# Substitutions in a minibinder against a bacterial TfoX/Sxy family protein

Target, a TfoX/Sxy family protein or one domain of it: MGDAGARYSDEVGVFADELLDTFAPLGEVTWKKMFGGAGVFVDGSMFGLIDTEAKLHLKADDSNREQFETAGGVKHGRMPYYSVPSEVLEDDDKLLSWAKTSAEIATG

Starting binder, 87 residues: EFTFKYGPNATVIITEEDGNLILRIIVDGIVFTFKMPLSKATPEKIKRFIAFIITFYAKVKDPDEIFEKAGDVFDEDEDVELTITDA

Structure prediction before any mutation:
Amino acid sequence: MGDAGARYSDEVGVFADELLDTFAPLGEVTWKKMFGGAGVFVDGSMFGLIDTEAKLHLKADDSNREQFETAGGVKHGRMPYYSVPSEVLEDDDKLLSWAKTSAEIATG
Amino acid sequence: EFTFKYGPNATVIITEEDGNLILRIIVDGIVFTFKMPLSKATPEKIKRFIAFIITFYAKVKDPDEIFEKAGDVFDEDEDVELTITDA
């Protein structure tokens, strides 16, 4: 019986679980519910953010910011996280490559 | 809408929208917005959010660290949404 009271919450968790499989090569990847979305962690450091619309954002600094901006990624408010464009989400190799850089930023 | 100052450099704005309480805490041109169902909004919870932002922001001043830490401290508040934007 699908009670739809927190439908976007369920979608976030399903997406986060899928990302754990994709990001497994990066290290010990976990996720946790945060503020209606989710935080995605590697070795205990947050490198990803899933918003309430189940859109993945990855951590950025000066080293990779332009990569996101050029591809159409959008900064999540004042947080150093940029949305991941669908072209990247659909390409597991590219997604993992971008996430690897974000994970190095979060753990470095 | 309910607006008050908290110390010399923080403004707290409380509004209500579509059954949700919107708590905005403005510090140094940064807006911390907590959105929660009115049924889950208590004066004690609101005071905790304000105190957390004022205390932790003054110490850290990094939105990323503030968001991550708030997620740890308030992890039982899964119906609360936090966004951090420019004023």
């Amino acid at each position: 019986m699908g009670d739809a009271g927190a439908r976007y919450s369920d979608e976030v968790g399903v997406f986060a679980d899928e990302l754990l499989d994709t990001f497994a090569p990066l290290g010990e990847v976990t996720w946790k519910k945060m503020f209606g979305g989710a935080g995605v962690f590697v070795d205990g450091s947050m490198f990803g953010l899933i918003d309430t619309e189940a859109k993945l954002h990855l951590k950025a600094d000066d080293s990779n910011r332009e990569q996101f901006e050029t591809a159409g990624g959008v900064k999540h408010g004042r947080m150093p996280y940029y949305s991941v464009p669908s072209e990247v989400l659909e390409d597991d190799d590219k997604l993992l490559s971008w996430a690897k850089t974000s994970a190095e930023i979060a753990t470095g | 809408e309910f607006t008050f100052k908290y110390g010399p450099n923080a403004t707290v704005i409380i509004t209500e929208e579509d059954g949700n309480l919107i708590l905005r805490i403005i510090v140094d041109g940064i807006v911390f917005t907590f959105k929660m169902p009115l049924s889950k909004a208590t004066p004690e919870k609101i005071k905790r959010f304000i105190a957390f932002i004022i205390t932790f922001y003054a110490k850290v001043k990094d939105p990323d660290e503030i968001f991550e830490k708030a997620g740890d401290v308030f992890d039982e508040d899964e119906d609360v949404e936090l966004t951090i934007t420019d004023a």

The target site combines strand residues Phe41, Met46, Leu49 and Tyr81 with loop residues Met34, Phe35, Met79 and Pro80. Alongside this largely hydrophobic surface, the target offers Thr52 and the positively charged Lys32, Lys59 and Arg78. The binder meets it mainly through helix 2 and strand 5.

Every structure and effect on binding described here is computed, not measured. Each variant is built from and compared with the current lead, initially the starting binder.

## E68Q/E81I

Does the E68Q/E81I variant bind the target less well than the starting binder?

Prediction: No, it binds far better and becomes the current lead. On helix 2, Gln68 keeps the glutamate's contact with target Met46 but loses target Phe41. On strand 5, Ile81 rests against target Thr52, as Glu81 does. Binder Pro63 and Ile84 gain packing against target Arg78. Shedding charges beside a hydrophobic site plausibly helps, though neither substitution can be credited alone.

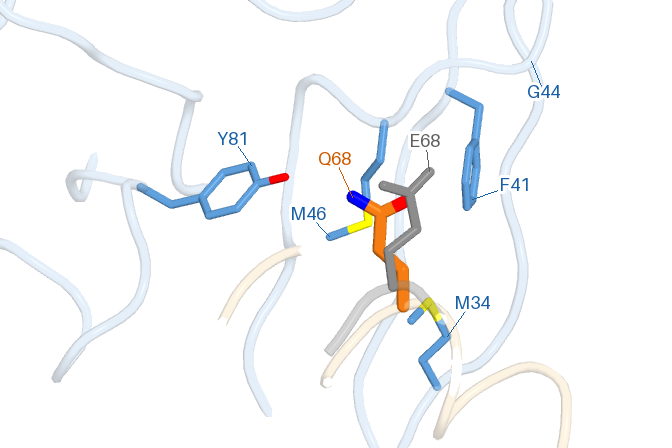
E68Q is shown with the old side chain in gray, the new in orange, and target residues including Phe41 and Met46 in blue. Throughout, dashed lines are the polar contacts of just the one model drawn; the text counts only contacts that most of the models share.

## L82A/I84V

Does L82A/I84V damage binding to the target?

Prediction: It does; binding suffers, and the lead stands. Both strand 5 side chains shrink. Ala82 still touches target Phe35, while Val84 keeps its backbone hydrogen bond and packing with target Arg78 and adds target Met79. Although other contacts also appear, binder Phe67 loses target Met46 and Leu49, suggesting that the helix sits less snugly.

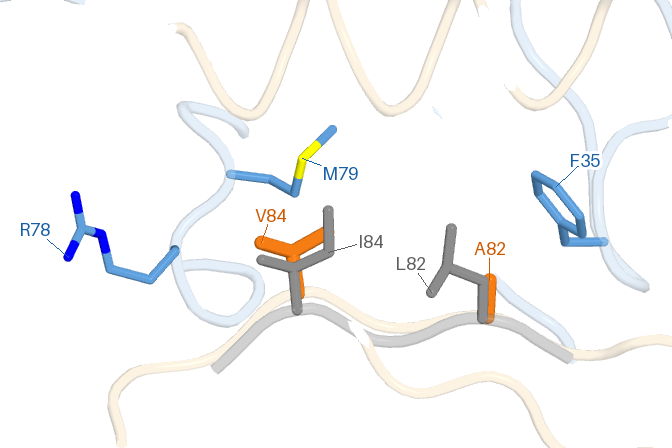
L82A and I84V are shown with target Phe35, Arg78 and Met79.

## D64F/F67D

Is the D64F/F67D variant going to bind the target worse?

Prediction: Yes, far worse, and it is dropped. No reliable bound arrangement emerges. In the lead's helix 2, Asp64 forms a salt bridge with target Lys59 and a hydrogen bond with target Tyr81, while Phe67 nestles among target Met34, Phe35, Met46, Leu49 and Met79. The swap probably mismatches both sites, removing a charge partner and pushing a carboxylate into hydrophobic surroundings.

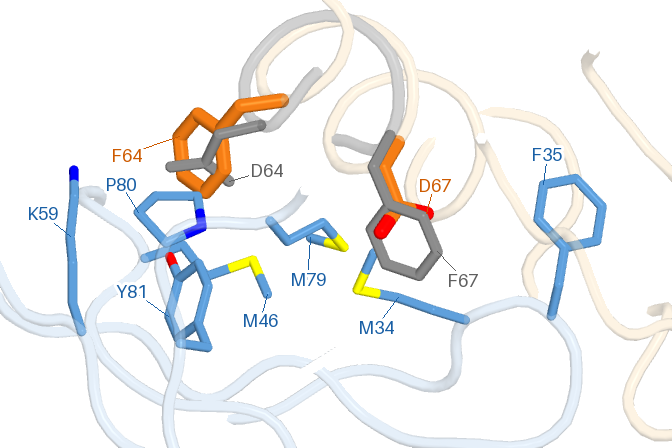
D64F and F67D are shown with target residues including Phe35, Met46, Lys59 and Tyr81.

## D75E/T85N

Does the D75E/T85N variant bind less well than the current lead?

Prediction: No, it binds better, and both substitutions carry forward. Binder loop position 75 has no persistent target contact with either side chain. On strand 5, Asn85 only grazes target Gly77 and Arg78, like the threonine it replaces. The contacts do not explain the gain.

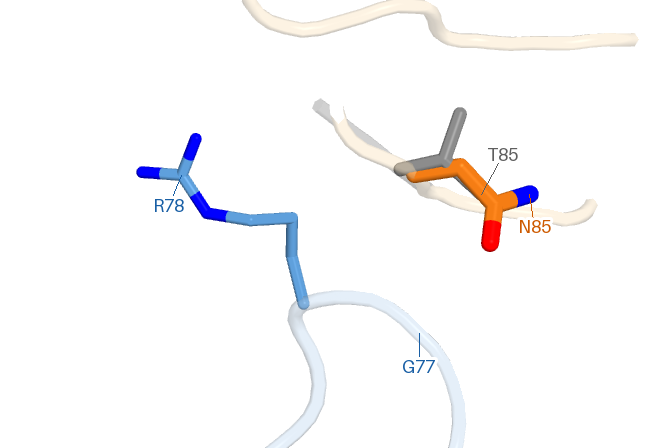
T85N is shown with target Gly77 and Arg78.

## I30V/I84V

Does I30V/I84V harm binding to the target?

Prediction: It does; binding weakens, so both isoleucines stay. Val30 on strand 4 and Val84 on strand 5 preserve the contacts with target Arg78, and Val84 again adds target Met79. Each valine is one carbon smaller, so looser packing around the arginine is a possible cause.

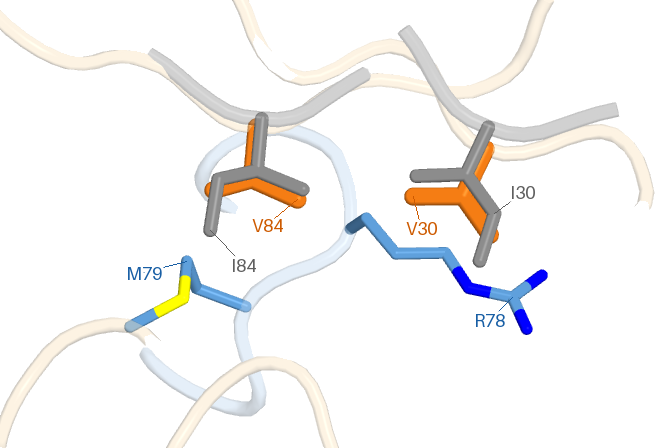
I30V and I84V are shown with target Arg78 and Met79.

## D64F/D86E

Will the D64F/D86E variant bind the target worse?

Prediction: Yes, far worse, and the lead is unchanged. The binder cannot be placed with confidence. Glu86 retains the charge that lets Asp86, on strand 5, pair with target Arg78, although its reach is longer. Phe64 cannot reproduce the aspartate's polar bonds to target Lys59 and Tyr81. That makes D64F the likelier cause, but it is not tested alone.

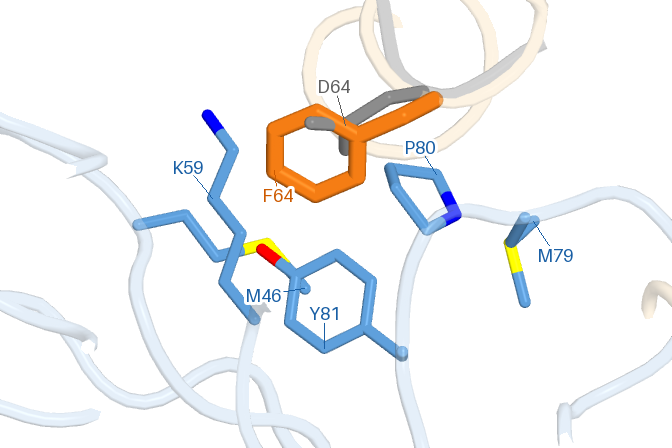
D64F is shown with target Met46, Lys59, Met79, Pro80 and Tyr81.

## A58D/E65K

Does the A58D/E65K variant bind less well than the current lead?

Prediction: No, about as well, and it is not adopted. Binder positions 58 in helix 1 and 65 in helix 2 make no lasting target contact before or after, which may be why they tolerate changes of charge.

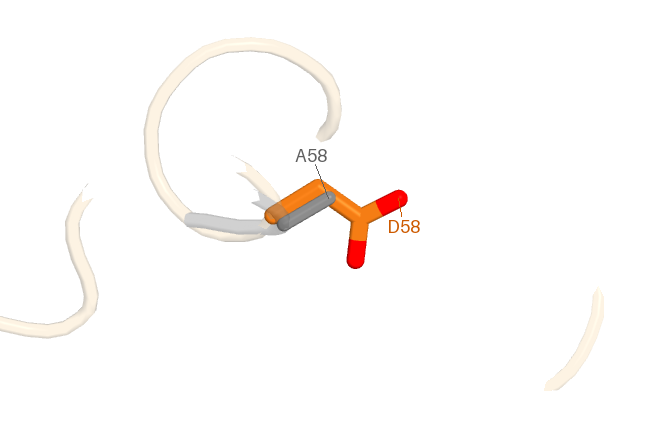
A58D is shown, with no target residue near enough to draw.

## I81F/L82F

Does I81F/L82F impair binding to the target?

Prediction: It does; binding suffers, and the lead stands. On strand 5, Phe81 keeps the contact with target Thr52 and also reaches target Gly36, while Phe82 takes the leucine's place against target Phe35. The contacts reveal no clear loss, but rigid rings may fit here less comfortably than branched aliphatic side chains.

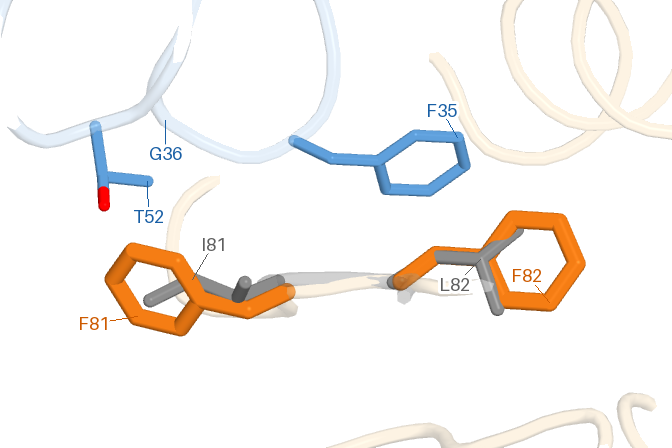
I81F and L82F are shown with target Phe35, Gly36 and Thr52.

## I30L/D86V

Is the I30L/D86V variant going to bind worse?

Prediction: Yes, far worse, and it is set aside. Both binder positions still touch target Arg78, but Val86 cannot form the aspartate's salt bridge, and binder Ile84 loses its packing against that arginine. The missing charge pair is a likely cause, though the different branching of Leu30 may contribute.

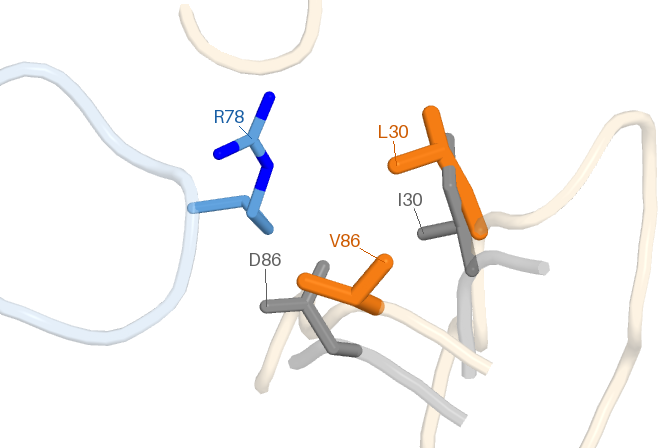
I30L and D86V are shown with target Arg78.

## Q68R/L82Y

Does the Q68R/L82Y variant bind less well than the current lead?

Prediction: Yes, much less well, so the lead holds. There is no trustworthy model of this complex. In the lead, Gln68 lies against target Met46 and Leu82 against target Phe35. Arginine brings length and charge, and tyrosine a bulky ring with a hydroxyl; either could disturb these hydrophobic contacts.

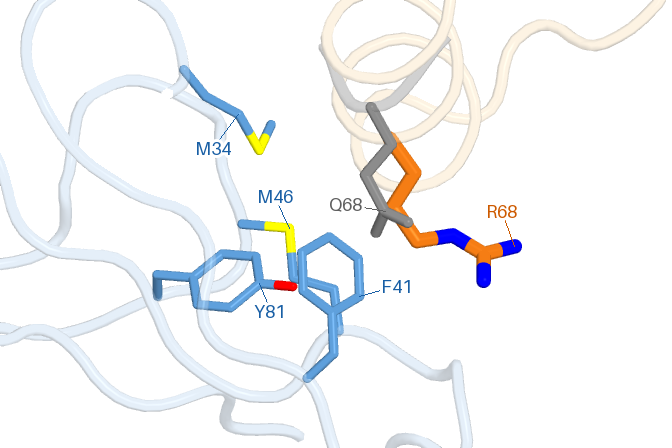
Q68R is shown with target Met34, Phe41, Met46 and Tyr81.

## F74Y/L82H

Does F74Y/L82H damage binding to the target?

Prediction: It does, severely, and neither substitution is kept. The lead's Phe74, on helix 2, and Leu82 both press against target Phe35, whereas the variant's placement is uncertain. Both replacements add polar atoms, which are probably costly to bury beside the target's ring.

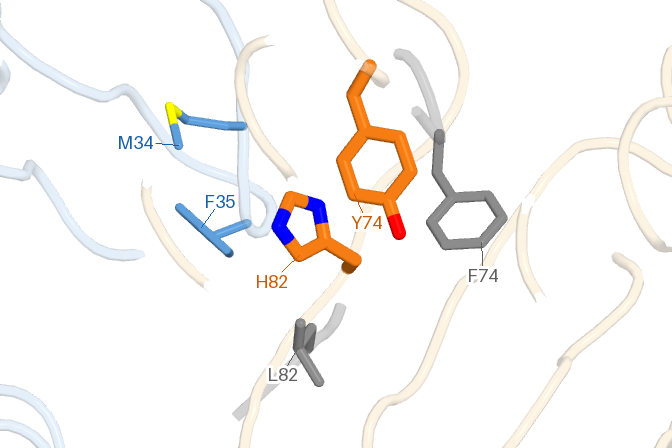
F74Y and L82H are shown with target Met34 and Phe35.

## D72W/I84T

Will the D72W/I84T variant bind the target worse?

Prediction: Yes, worse, and the lead is retained. On helix 2, Trp72 leans on target Lys32 in place of the aspartate's salt bridge, and binder Glu75 pairs with that lysine instead. Thr84 keeps the backbone hydrogen bond to target Arg78 but trades the isoleucine's packing for another hydrogen bond to that backbone. The new interactions apparently fail to repay the losses.

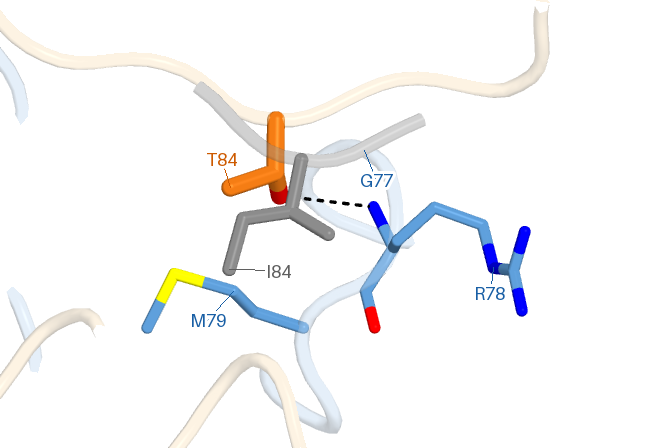
I84T is shown with target Gly77, Arg78 and Met79.

## F74E/I81D

Does the F74E/I81D variant bind less well than the current lead?

Prediction: Yes, far less well, and it is discarded. No dependable binding geometry is found. Carboxylates replace the hydrophobic side chains that meet target Phe35 and Thr52, respectively. Lost packing and the cost of stripping water from these charges could explain the result, consistent with the earlier gain when binder Glu81 is replaced.

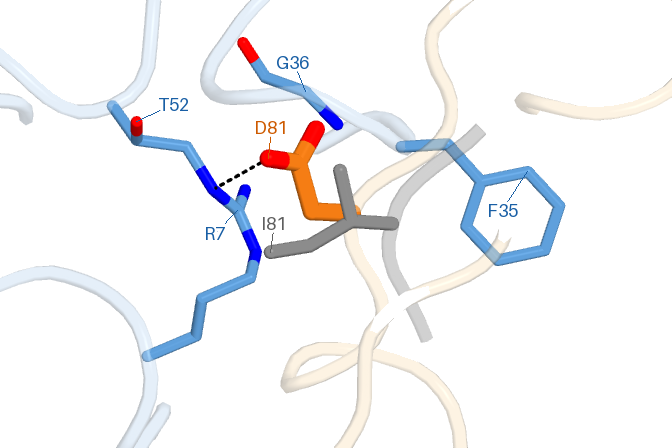
I81D is shown with target Arg7, Phe35, Gly36 and Thr52.

## E1S/K69A

Does E1S/K69A harm binding to the target?

Prediction: It doesn't; binding improves, and this variant becomes the current lead. Neither the binder's N-terminal residue nor position 69 in helix 2 consistently touches the target, before or after. The contacts leave this improvement unexplained.

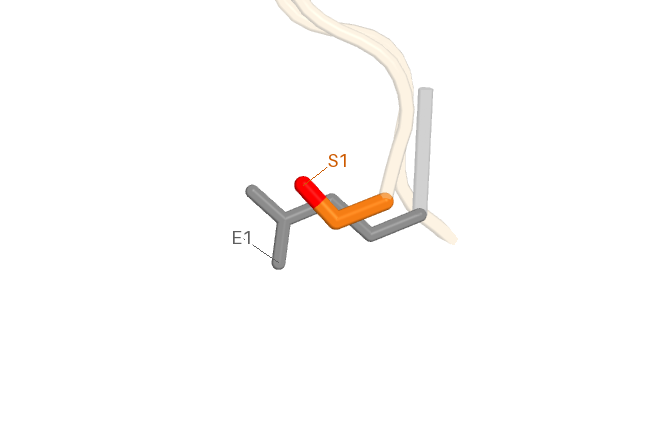
E1S is shown, with no target residue close enough to include.

## V60T/E76G

Is the V60T/E76G variant going to bind worse?

Prediction: No, about equally, and the lead stays. Both positions lie in binder loops and lack stable target contacts in either form, so the interface probably changes little.

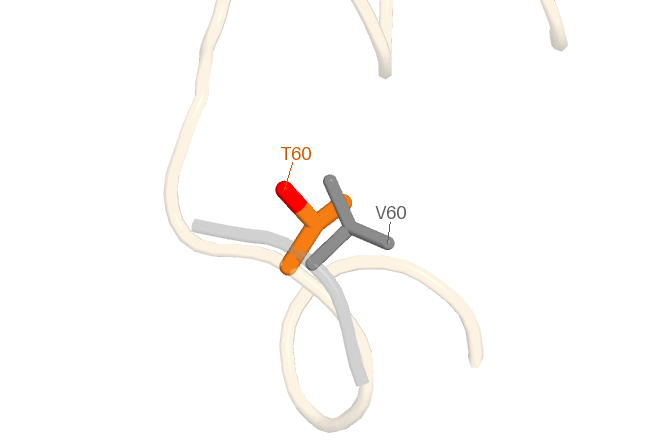
V60T is shown, with no target residue within drawing range.

## I30K/P63Q

Does the I30K/P63Q variant bind less well than the current lead?

Prediction: Yes, far less well, and it is not kept. In the lead, Ile30 and helix 2 residue Pro63 both sit against target Arg78. Lys30 puts a positive charge near that arginine, Gln63 merely brushes target Arg78 and Met79, and binder Phe67 loses target Met46. Repulsion and poorer packing probably combine.

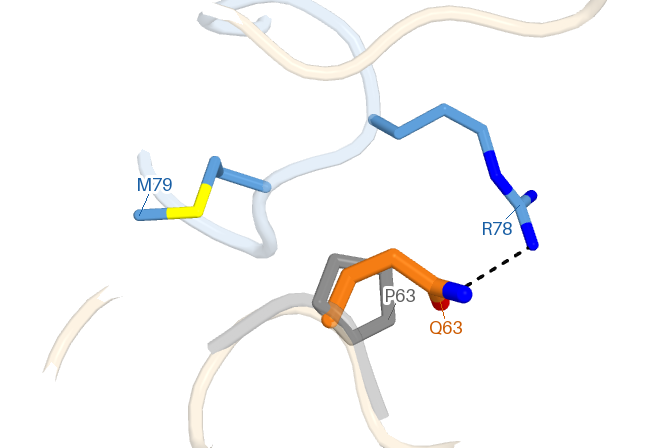
P63Q is shown with target Arg78 and Met79.

## E1S/E68Q/K69A/D75E/E81I/T85N

The best design overall: SFTFKYGPNATVIITEEDGNLILRIIVDGIVFTFKMPLSKATPEKIKRFIAFIITFYAKVKDPDEIFQAAGDVFEEDEDVILTINDA

It combines E68Q/E81I, D75E/T85N and E1S/K69A. Its interface is modelled with confidence, and it is predicted to bind far better than the starting binder.

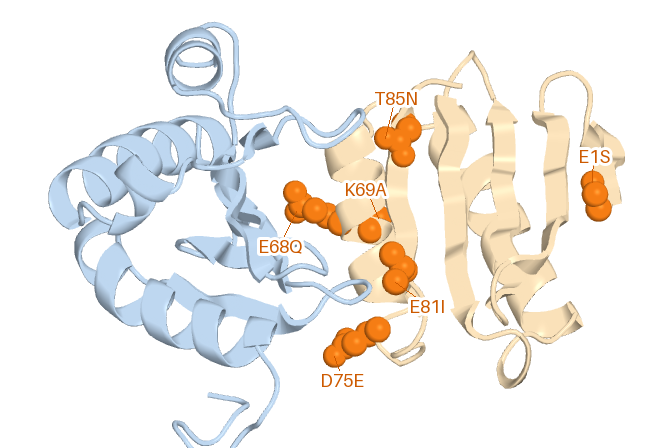
The final complex is shown with the target in pale blue, the binder in pale orange, and side chains that differ from the start as orange spheres.

## What this target wants from a binder

Because the substitutions come in pairs, preferences at single positions are inferences. The predictions favor hydrophobic cover around target Phe35, supplied by binder Phe67, Phe74 and Leu82, with Phe67 also reaching target Met46 and Leu49. Every variant with a smaller, aromatic or polar replacement for Leu82 fares worse. Nearby, uncharged Gln68 and aliphatic Ile81 together outperform the binder's original glutamates.

Around target Arg78, the predictions favor packing from binder Ile30, Pro63 and Ile84, a backbone hydrogen bond from Ile84, and a salt bridge from Asp86. They also favor acidic partners for the target's lysines: binder Asp64 for Lys59 and binder Asp72 for Lys32.

The changes to avoid, on this computed evidence, are removing those aspartates, shortening the isoleucines beside target Arg78, placing positive charge next to it, and introducing polar groups around target Phe35. Binder positions with little or no target contact are more forgiving and can yield predicted gains.